Side-chain recognition in a minibinder for an XkdN-like protein

The target is an XkdN-like protein from Brevibacillus.

Target sequence: MTDDLLKALLDADKKPEKEVPLKRFGTFRIRALDDQEIEDSQERATFGKTVDQTKKALIMIQKATIEPDWSHPDLLAKYETQDPVKVVEKTLLPGERIKLVSEILDLSGYDIGTAVDQVKN

Starting minibinder sequence: MARERLEELEEFIDRLASRLPPDSDFADYLRNLYNDYRDYFEEYGDDDEDVEDFLRYIAYLFREFLRSQ

This is the structural model for those sequences.
């Protein structure tokens, strides 16, 4: 086992973070989600037997965002809500939501980089 | 430049949707998601990295759909 591999294994408990630039707002900071956080997001977005994938994405963004603070009192007041997930929904354009959730998934270790090849039968 | 990638993305979505029943709610969701992304891209002029972000998300959604069947 190489020293580089050993160091990577010893650091494995830390959730990675990254910055994501958004043209309207500047730089967001996000972190990886673990399996339980993603499962919780899905459970909270499930209505009957159907998962609302848009709501699941919004919850994942709310959980993963280090900066900004979606619970900031001024944001809650602006959108007349007590729910930070509603703040995410009202603030972000669909393309911004897609960008953030995709980066969260990548940071969380979802390997889907060959999806185009899988479709090209 | 990035518009060529957008056309590839539309073809990708059409290909995925063609594997689903014609009146599938999931196929409609994917098409609406692409339309929302295209409208965002046309307004803000995102680069090739944003197209890869969309592809990653769509592939994730499709995999989750198949797992739920």
């Amino acid at each position: 086992m190489t020293d580089d591999l050993l160091k990577a294994l010893l650091d494995a408990d830390k959730k990675p973070e990254k910055e994501v630039p958004l043209k309207r707002f500047g730089t967001f900071r996000i972190r990886a989600l673990d399996d339980q956080e993603i499962e919780d997001s899905q459970e909270r977005a499930t209505f009957g037997k159907t998962v609302d994938q848009t709501k699941k994405a919004l919850i994942m963004i709310q959980k993963a965002t280090i900066e900004p603070d979606w619970s900031h009192p001024d944001l809650l007041a602006k959108y007349e809500t007590q729910d930070p997930v509603k703040v995410v929904e009202k603030t972000l354009l669909p393309g911004e939501r897609i960008k953030l959730v995709s980066e969260i998934l990548d940071l969380s270790g979802y390997d889907i980089g060959t999806a185009v090849d899988q479709v090209k039968n | 430049m990035a518009r060529e990638r957008l056309e590839e993305l539309e073809e990708f979505i059409d290909r995925l949707a063609s594997r689903l029943p014609p009146d599938s709610d999931f196929a409609d969701y994917l098409r609406n998601l692409y339309n929302d992304y295209r409208d965002y891209f046309e307004e803000y002029g995102d680069d090739d990295e944003d197209v890869e972000d969309f592809l990653r998300y769509i592939a994730y959604l499709f995999r989750e759909f198949l797992r739920s069947q």

All structures and binding effects described here are computed predictions, which only experiments could confirm.

Round 1. The substitutions Y29S, D53L, A59L and R67S together rank lower than the starting design, which remains the running best. Binder Ser29 loses the tyrosine's contact with target Gln53 and its hydrogen bonding to target Thr54. Binder Leu53 gives up hydrogen bonding to target Ser102 and lies against the target's acidic Glu103 and Asp106. These costs may outweigh the wider nonpolar contact of binder Leu59.

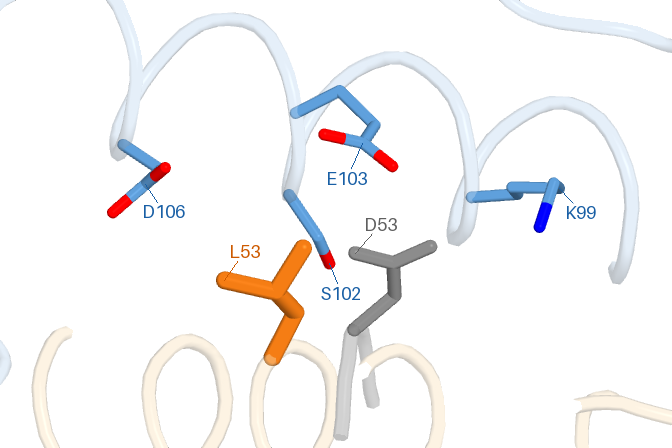
D53L beside target Lys99, Ser102, Glu103 and Asp106, with the old side chain gray, the new one orange and target residues blue. Throughout, dashed lines are the polar contacts of just the one model drawn; the discussion ignores those that don't recur across predictions.

Round 2. With Y29L, N35E, D46A and R63L, predicted binding is reduced. In the binder's second helix, Leu29 still meets target Gln53 but has no hydroxyl to offer target Thr54. In its third helix, Leu63 trades the arginine's hydrogen bond to the backbone of target Asp111 for contact with target Ala115. Lost polar contacts may contribute, although no substitution is tested alone.

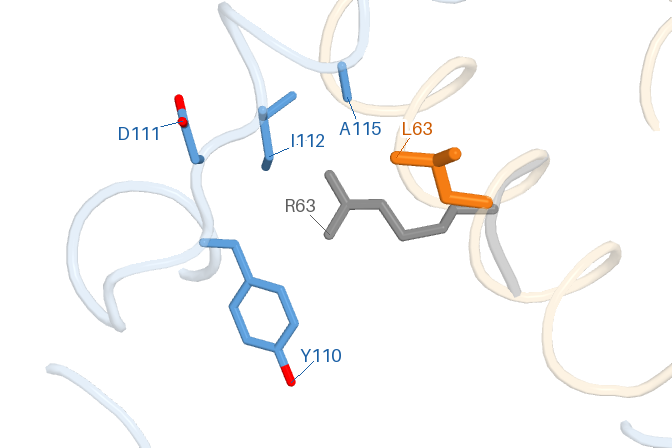
R63L with target Tyr110, Asp111, Ile112 and Ala115.

Round 3. Combining Y29N, R56L, Y60I and E64D scores far below the running best, and the binder can no longer be placed reliably. Binder Arg56 ordinarily forms a salt bridge with target Asp106, while binder Tyr60 hydrogen-bonds to target Lys56 and rests against target Leu105 and Tyr110. Aliphatic replacements cannot supply those polar interactions, a plausible part of the loss.

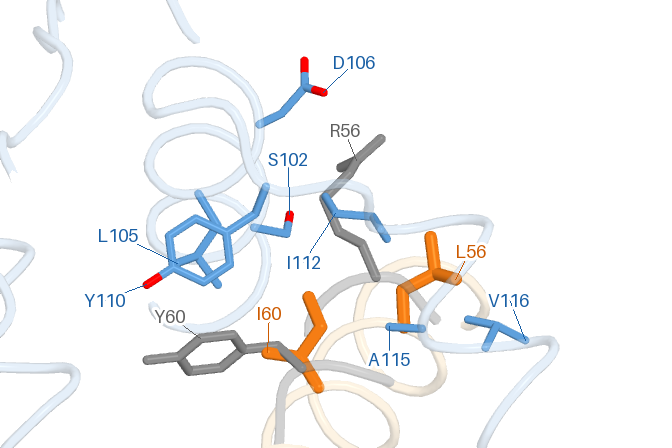
R56L and Y60I near target Ser102, Leu105, Asp106 and Tyr110.

Round 4. The set Y37I, D46E, E52T and R63W is computed to be unfavorable. Binder Ile37 sits more firmly against target Ile98, and binder Trp63 hydrogen-bonds to target Gln118 in place of the Asp111 backbone. The cost may be indirect, since the binder's unchanged Asp53 loses a hydrogen bond to target Ser102 and its packing against target Lys99 and Glu103.

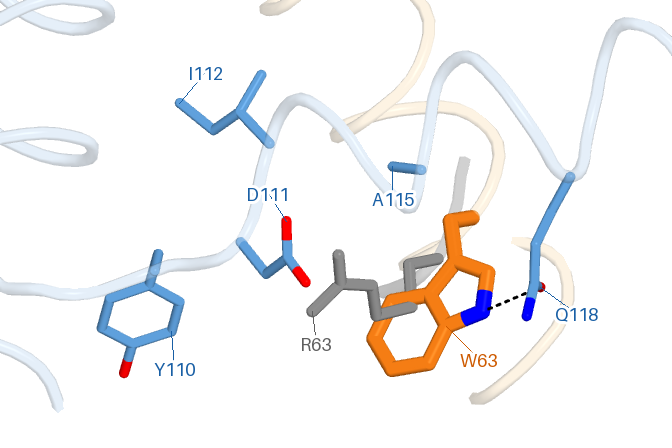
R63W with target Asp111, Ala115 and Gln118.

Round 5. Together, L16N, Y29H and D46Y are expected to reduce affinity greatly. In the binder's first helix, polar Asn16 abandons the leucine's hydrophobic contact with target Val119. Binder His29 only grazes target Gln53 and Thr54, without the tyrosine's hydrogen bonding, and binder Tyr46 remains at the fringe of target Lys23. Loosening two separate patches may explain the size of the drop.

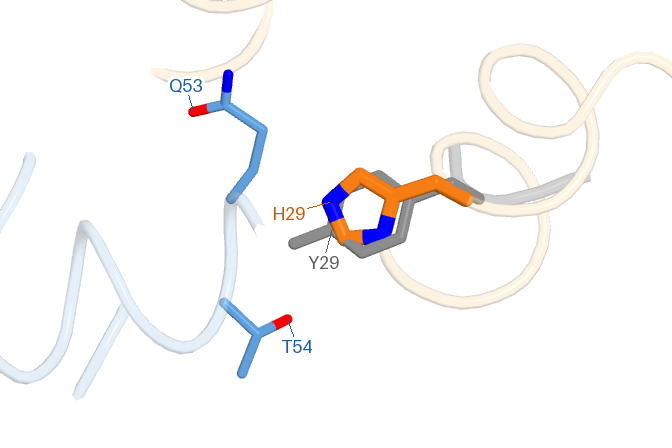
Y29H beside target Gln53 and Thr54.

Round 6. A design carrying Y40H, F54W and Y60L ranks far lower and yields no dependable model of the complex. In the running best, binder Tyr40 covers target Leu93, Gly95 and Glu96, binder Phe54 meets target Ile98, and binder Tyr60 spans target Lys56, Leu105 and Tyr110. At least one of these sites probably depends on the size and shape of its original ring.

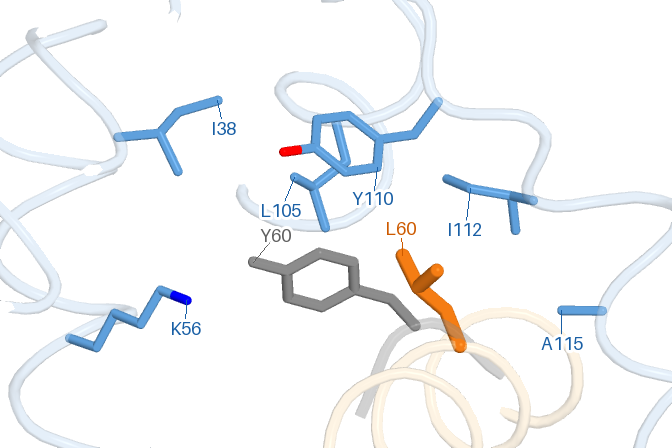
Y60L among target Ile38, Lys56, Leu105 and Tyr110.

Round 7. When Y29H and D46Y are joined by L61T, predicted binding is sharply reduced. Binder His29 and the short, polar Thr61 both make only faint contact with target Gln53, and binder Arg63 loses its hydrogen bond to target Asp111. The pair shared with round 5 may be responsible, though each round also removes a contacting leucine.

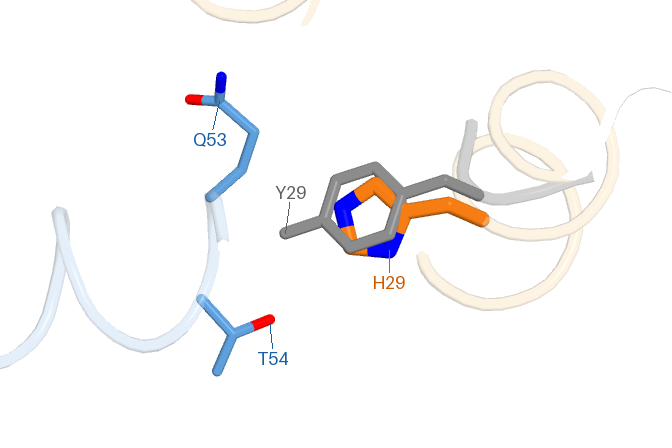
Y29H with the target's Gln53 and Thr54.

Round 8. F12L, Y40V, L61N and E64Q are computed to be strongly unfavorable, leaving the binding arrangement uncertain. Valine is probably too small to cover target Leu93, Gly95 and Glu96 as binder Tyr40 does, and asparagine removes the nonpolar surface that binder Leu61 presents to target Gln53. These inferences rest on the old contacts alone.

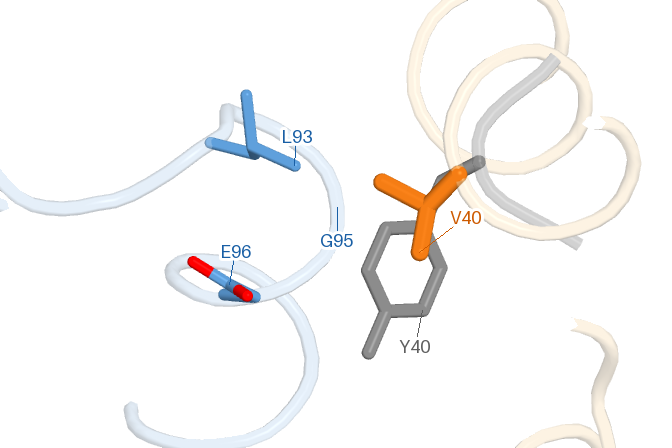
Y40V near target Leu93, Gly95 and Glu96.

Round 9. With Y37F, D48E, E52R and A59M, predicted binding is improved, and all four enter the running best. Binder Ala59 meets only target Ala115, whereas the long, flexible methionine also reaches target Ile112 and Val119. Fuller coverage of this hydrophobic patch is a reasonable explanation, since binder Phe37, Glu48 and Arg52 have little or no target contact. Methionine's share is not isolated, however, and leucine here does not rescue round 1.

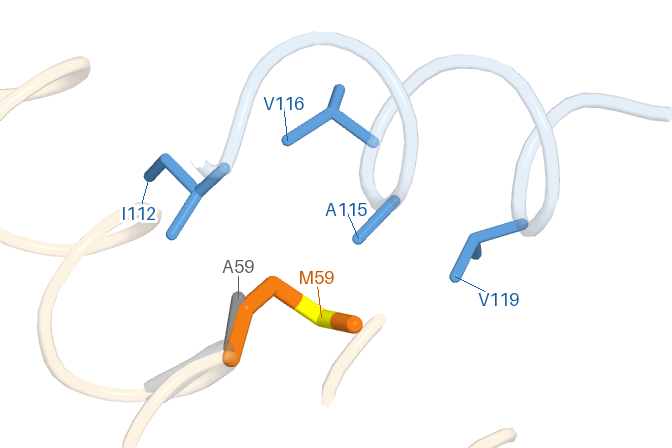
A59M with target Ile112, Ala115, Val116 and Val119.

Round 10. The combination D46V, I58A and R63L scores far below the new running best. In that design, the binder's loop residue Asp46 forms a salt bridge with target Lys23, which valine cannot keep. Binder Leu63 again forfeits the hydrogen bond to target Asp111. Binder Ile58 has no persistent target contact, so any cost of shortening it may arise within the binder's own fold.

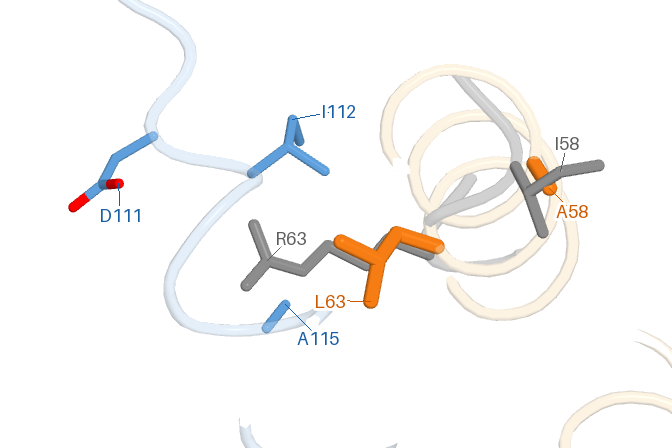
R63L and I58A, shown with target Asp111, Ile112 and Ala115.

Round 11. F12I, D46P, E49M and D53I leave predicted binding essentially unchanged and are not carried forward. Replacing binder Glu49 and Asp53 removes negative charges near target Glu103, and binder Met49 gains contact with target Ile98 and Lys99. The binder's salt bridges from Asp46 to target Lys23 and from Asp50 and Asp53 to target Lys99 disappear, while its Glu48 picks up the latter lysine. Gains and losses appear to cancel.

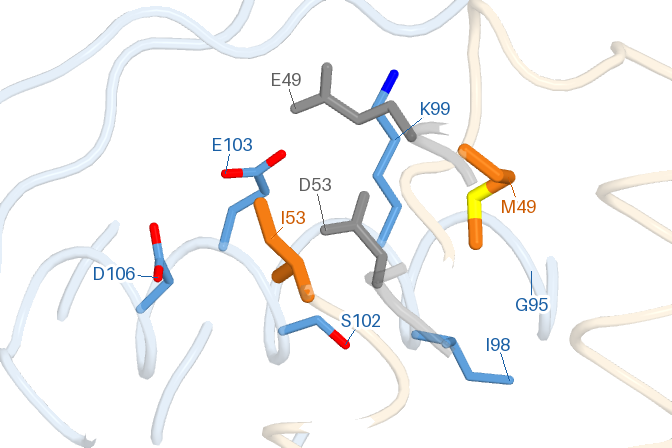
D53I and E49M near target Ile98, Lys99, Ser102 and Glu103.

Round 12. Introducing D53Q, F54I and L61S is expected to reduce affinity substantially. Binder Gln53 hydrogen-bonds to target Glu103 and binder Ile54 still meets target Ile98, but binder positions 50 and 53 lose their salt bridges to target Lys99. Binder Ser61 scarcely reaches the target's own Gln53, and binder Tyr29 stops hydrogen-bonding to target Thr54. Losses in both regions probably contribute.

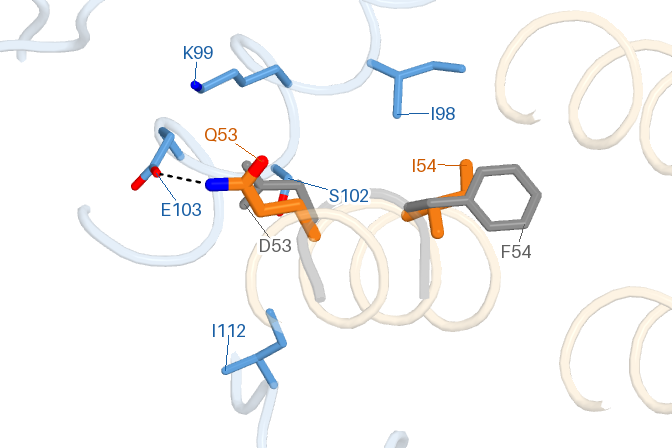
D53Q and F54I with target Ile98, Lys99, Ser102 and Glu103.

Round 13. A design with I13V, Y29L and F62Y ranks higher and becomes the running best. Binder Leu29 keeps the contact with target Gln53 while shedding the hydrogen bonding to target Thr54, which is evidently dispensable here. Binder Val13 and Tyr62 make no lasting target contact, so the contacts do not explain the gain. Y29L also appears in the lower-ranked round 2, a warning against judging one substitution by its group.

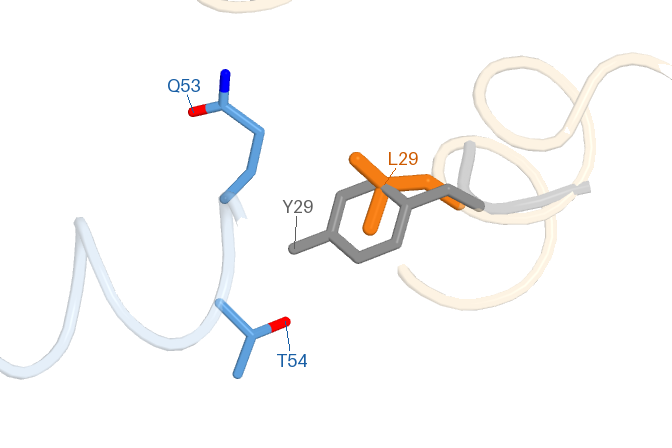
Y29L beside target Gln53 and Thr54.

Round 14. F12I, L55D and R56D together rank far lower. Binder Asp56 loses the arginine's salt bridge to target Asp106 and hydrogen bond to target Ser102, and brings negative charge to an already acidic surface. Binder Asp55 and Ile12 largely withdraw from target Val116 and Val119, respectively. Charge reversal and lost hydrophobic contact probably compound each other.

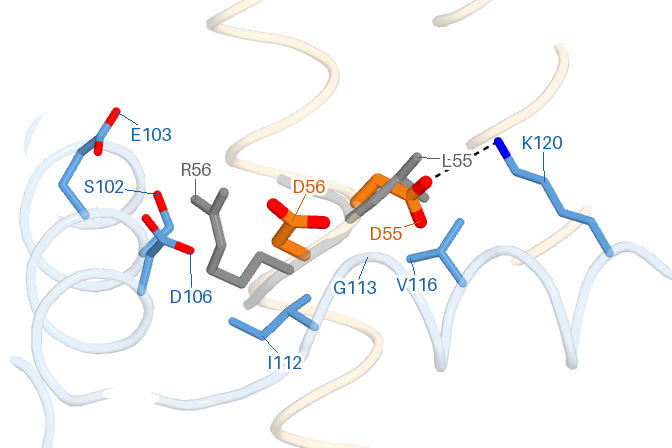
R56D and L55D near target Ser102, Asp106, Ile112 and Val116.

Round 15. For L29S, Y44K, D53Q and Y57L, the computed effect is strongly unfavorable. Binder Ser29 no longer reaches target Gln53. Binder Lys44 preserves a backbone hydrogen bond to target Lys23 but loses the ring's packing against target Lys23, Arg24 and Leu93. Salt bridges to target Lys99 also vanish, as in round 12. Binder Leu57 still contacts target Ile98 and Val101, so the more evident losses lie elsewhere.

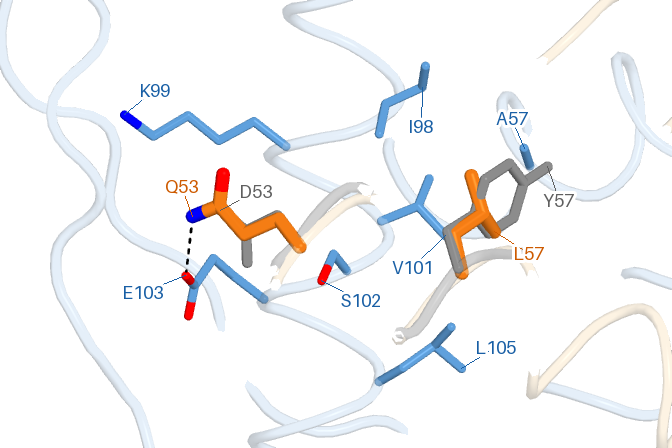
D53Q and Y57L with target Ile98, Lys99, Val101, Ser102 and Glu103.

Round 16. The variant bearing Y44Q, D50E, D53L and E64Q scores below the running best. Binder Glu50 retains the salt bridge to target Lys99, but binder Leu53 loses both its pairing with that lysine and its hydrogen bonding to target Ser102. Binder Gln44 holds target Lys23 while releasing target Arg24 and Leu93, suggesting that this patch suits a broad ring.

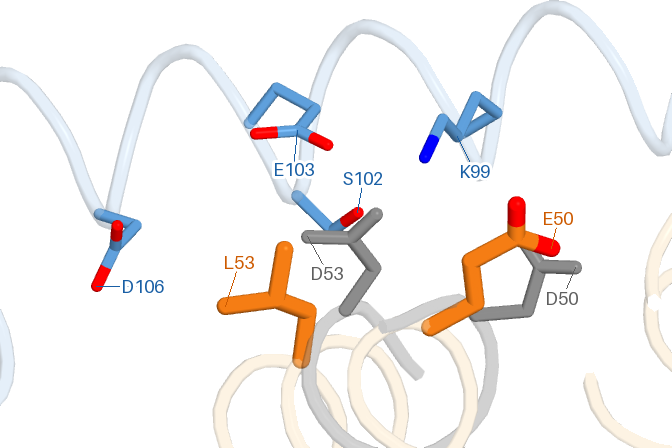
D53L and D50E beside target Lys99, Ser102, Glu103 and Asp106.

Round 17. With L33S, F54G, R56Y and E64R, predicted binding is greatly reduced and no reliable complex emerges. Binder Leu33 and Phe54 normally converge on target Ile98 from adjacent helices. Serine and glycine remove that hydrophobic cover, and glycine may also destabilize its helix. Binder Tyr56 lacks the charge needed to pair with target Asp106.

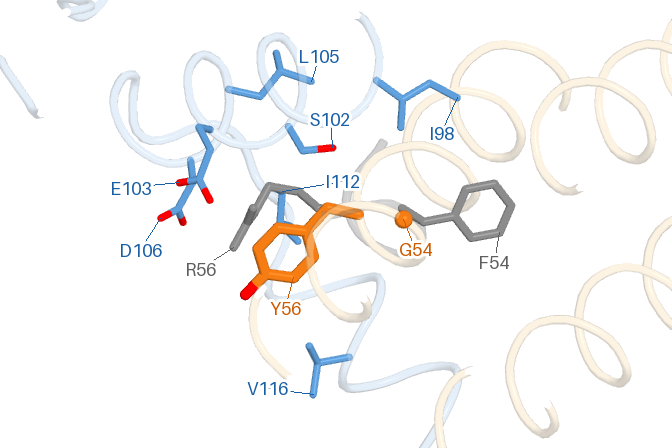
R56Y and F54G with target Ile98, Ser102, Asp106 and Ile112.

Round 18. L29V, Y44W and E64D are expected to reduce affinity. Binder Trp44 reproduces the tyrosine's contacts with target Lys23, Arg24 and Leu93, and binder Asp64 stays peripheral. The shorter binder Val29 loses target Gln53, while binder Leu55 slips from target Val116. Insufficient reach at binder position 29 is one plausible cause.

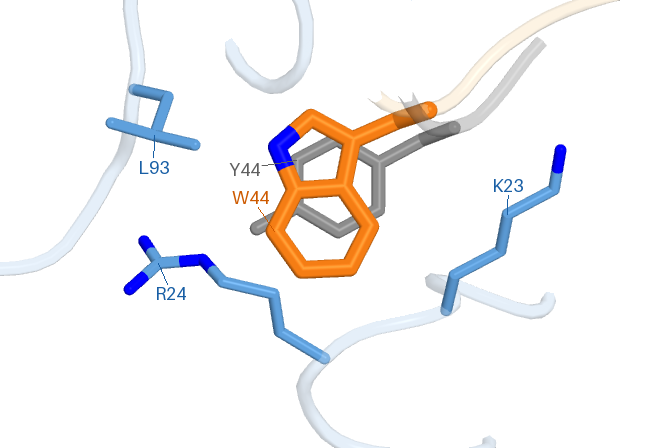
Y44W beside target Lys23, Arg24 and Leu93.

Round 19. The set F12V, R56N and R63F ranks lower. Binder Asn56 keeps contact with target Ile112 but loses target Ser102, Leu105 and Asp106, consistent with a need for arginine's length and charge. Binder Val12 only brushes target Val119, and binder Phe63 finds no stable partner on the target.

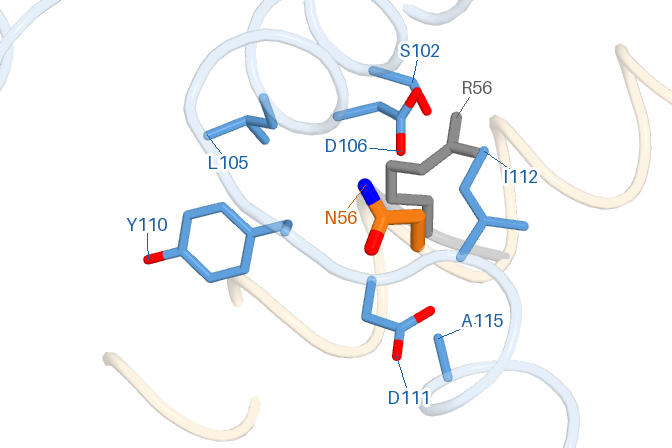
R56N near target Ser102, Leu105, Asp106 and Ile112.

The overall best is the design from round 13, carrying I13V, Y29L, Y37F, D48E, E52R, A59M and F62Y. It ranks higher than the starting design, and its interface is modelled with confidence.

Final sequence: MARERLEELEEFVDRLASRLPPDSDFADLLRNLYNDFRDYFEEYGDDEEDVRDFLRYIMYLYREFLRSQ

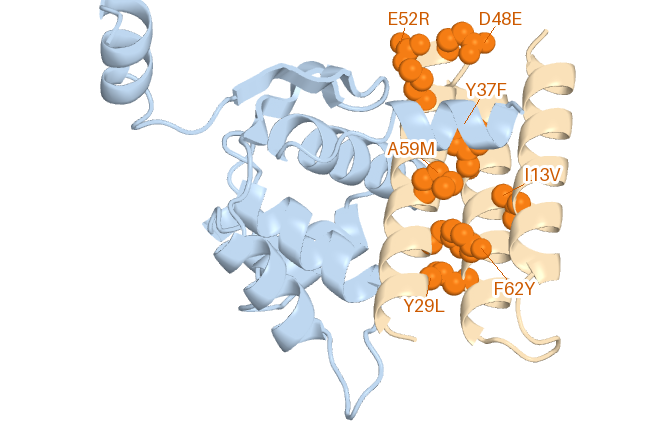
The whole final complex, with the target pale blue, the binder pale orange and side chains that differ from the start as orange spheres.

The predictions favor a binder that covers the target's nonpolar patches and matches the charges beside them, although grouped substitutions make each individual preference an inference. Binder Leu33, Phe54 and Tyr57 supply large hydrophobic side chains around target Ile98. The binder's tyrosines suit the flanking sites: Tyr40 over target Gly95 and Glu96, Tyr44 against target Lys23, Arg24 and Leu93, and Tyr60 by target Lys56, Leu105 and Tyr110. Leucines at binder positions 29 and 61 fit against target Gln53, while binder Phe12, Leu55 and Met59 give nonpolar cover to target Val119, Val116 and Ala115, respectively.

Among polar contacts, the predictions favor binder Arg56 reaching target Ser102 and Asp106, and an acidic partner for target Lys99, supplied here by binder Asp50 and Asp53. Binder Asp53 appears replaceable when other contacts compensate. The predictions disfavor designs that replace binder Arg56 or Phe54, shrink the rings at binder positions 40, 44 or 60, or put small or polar side chains in place of the binder's contacting leucines.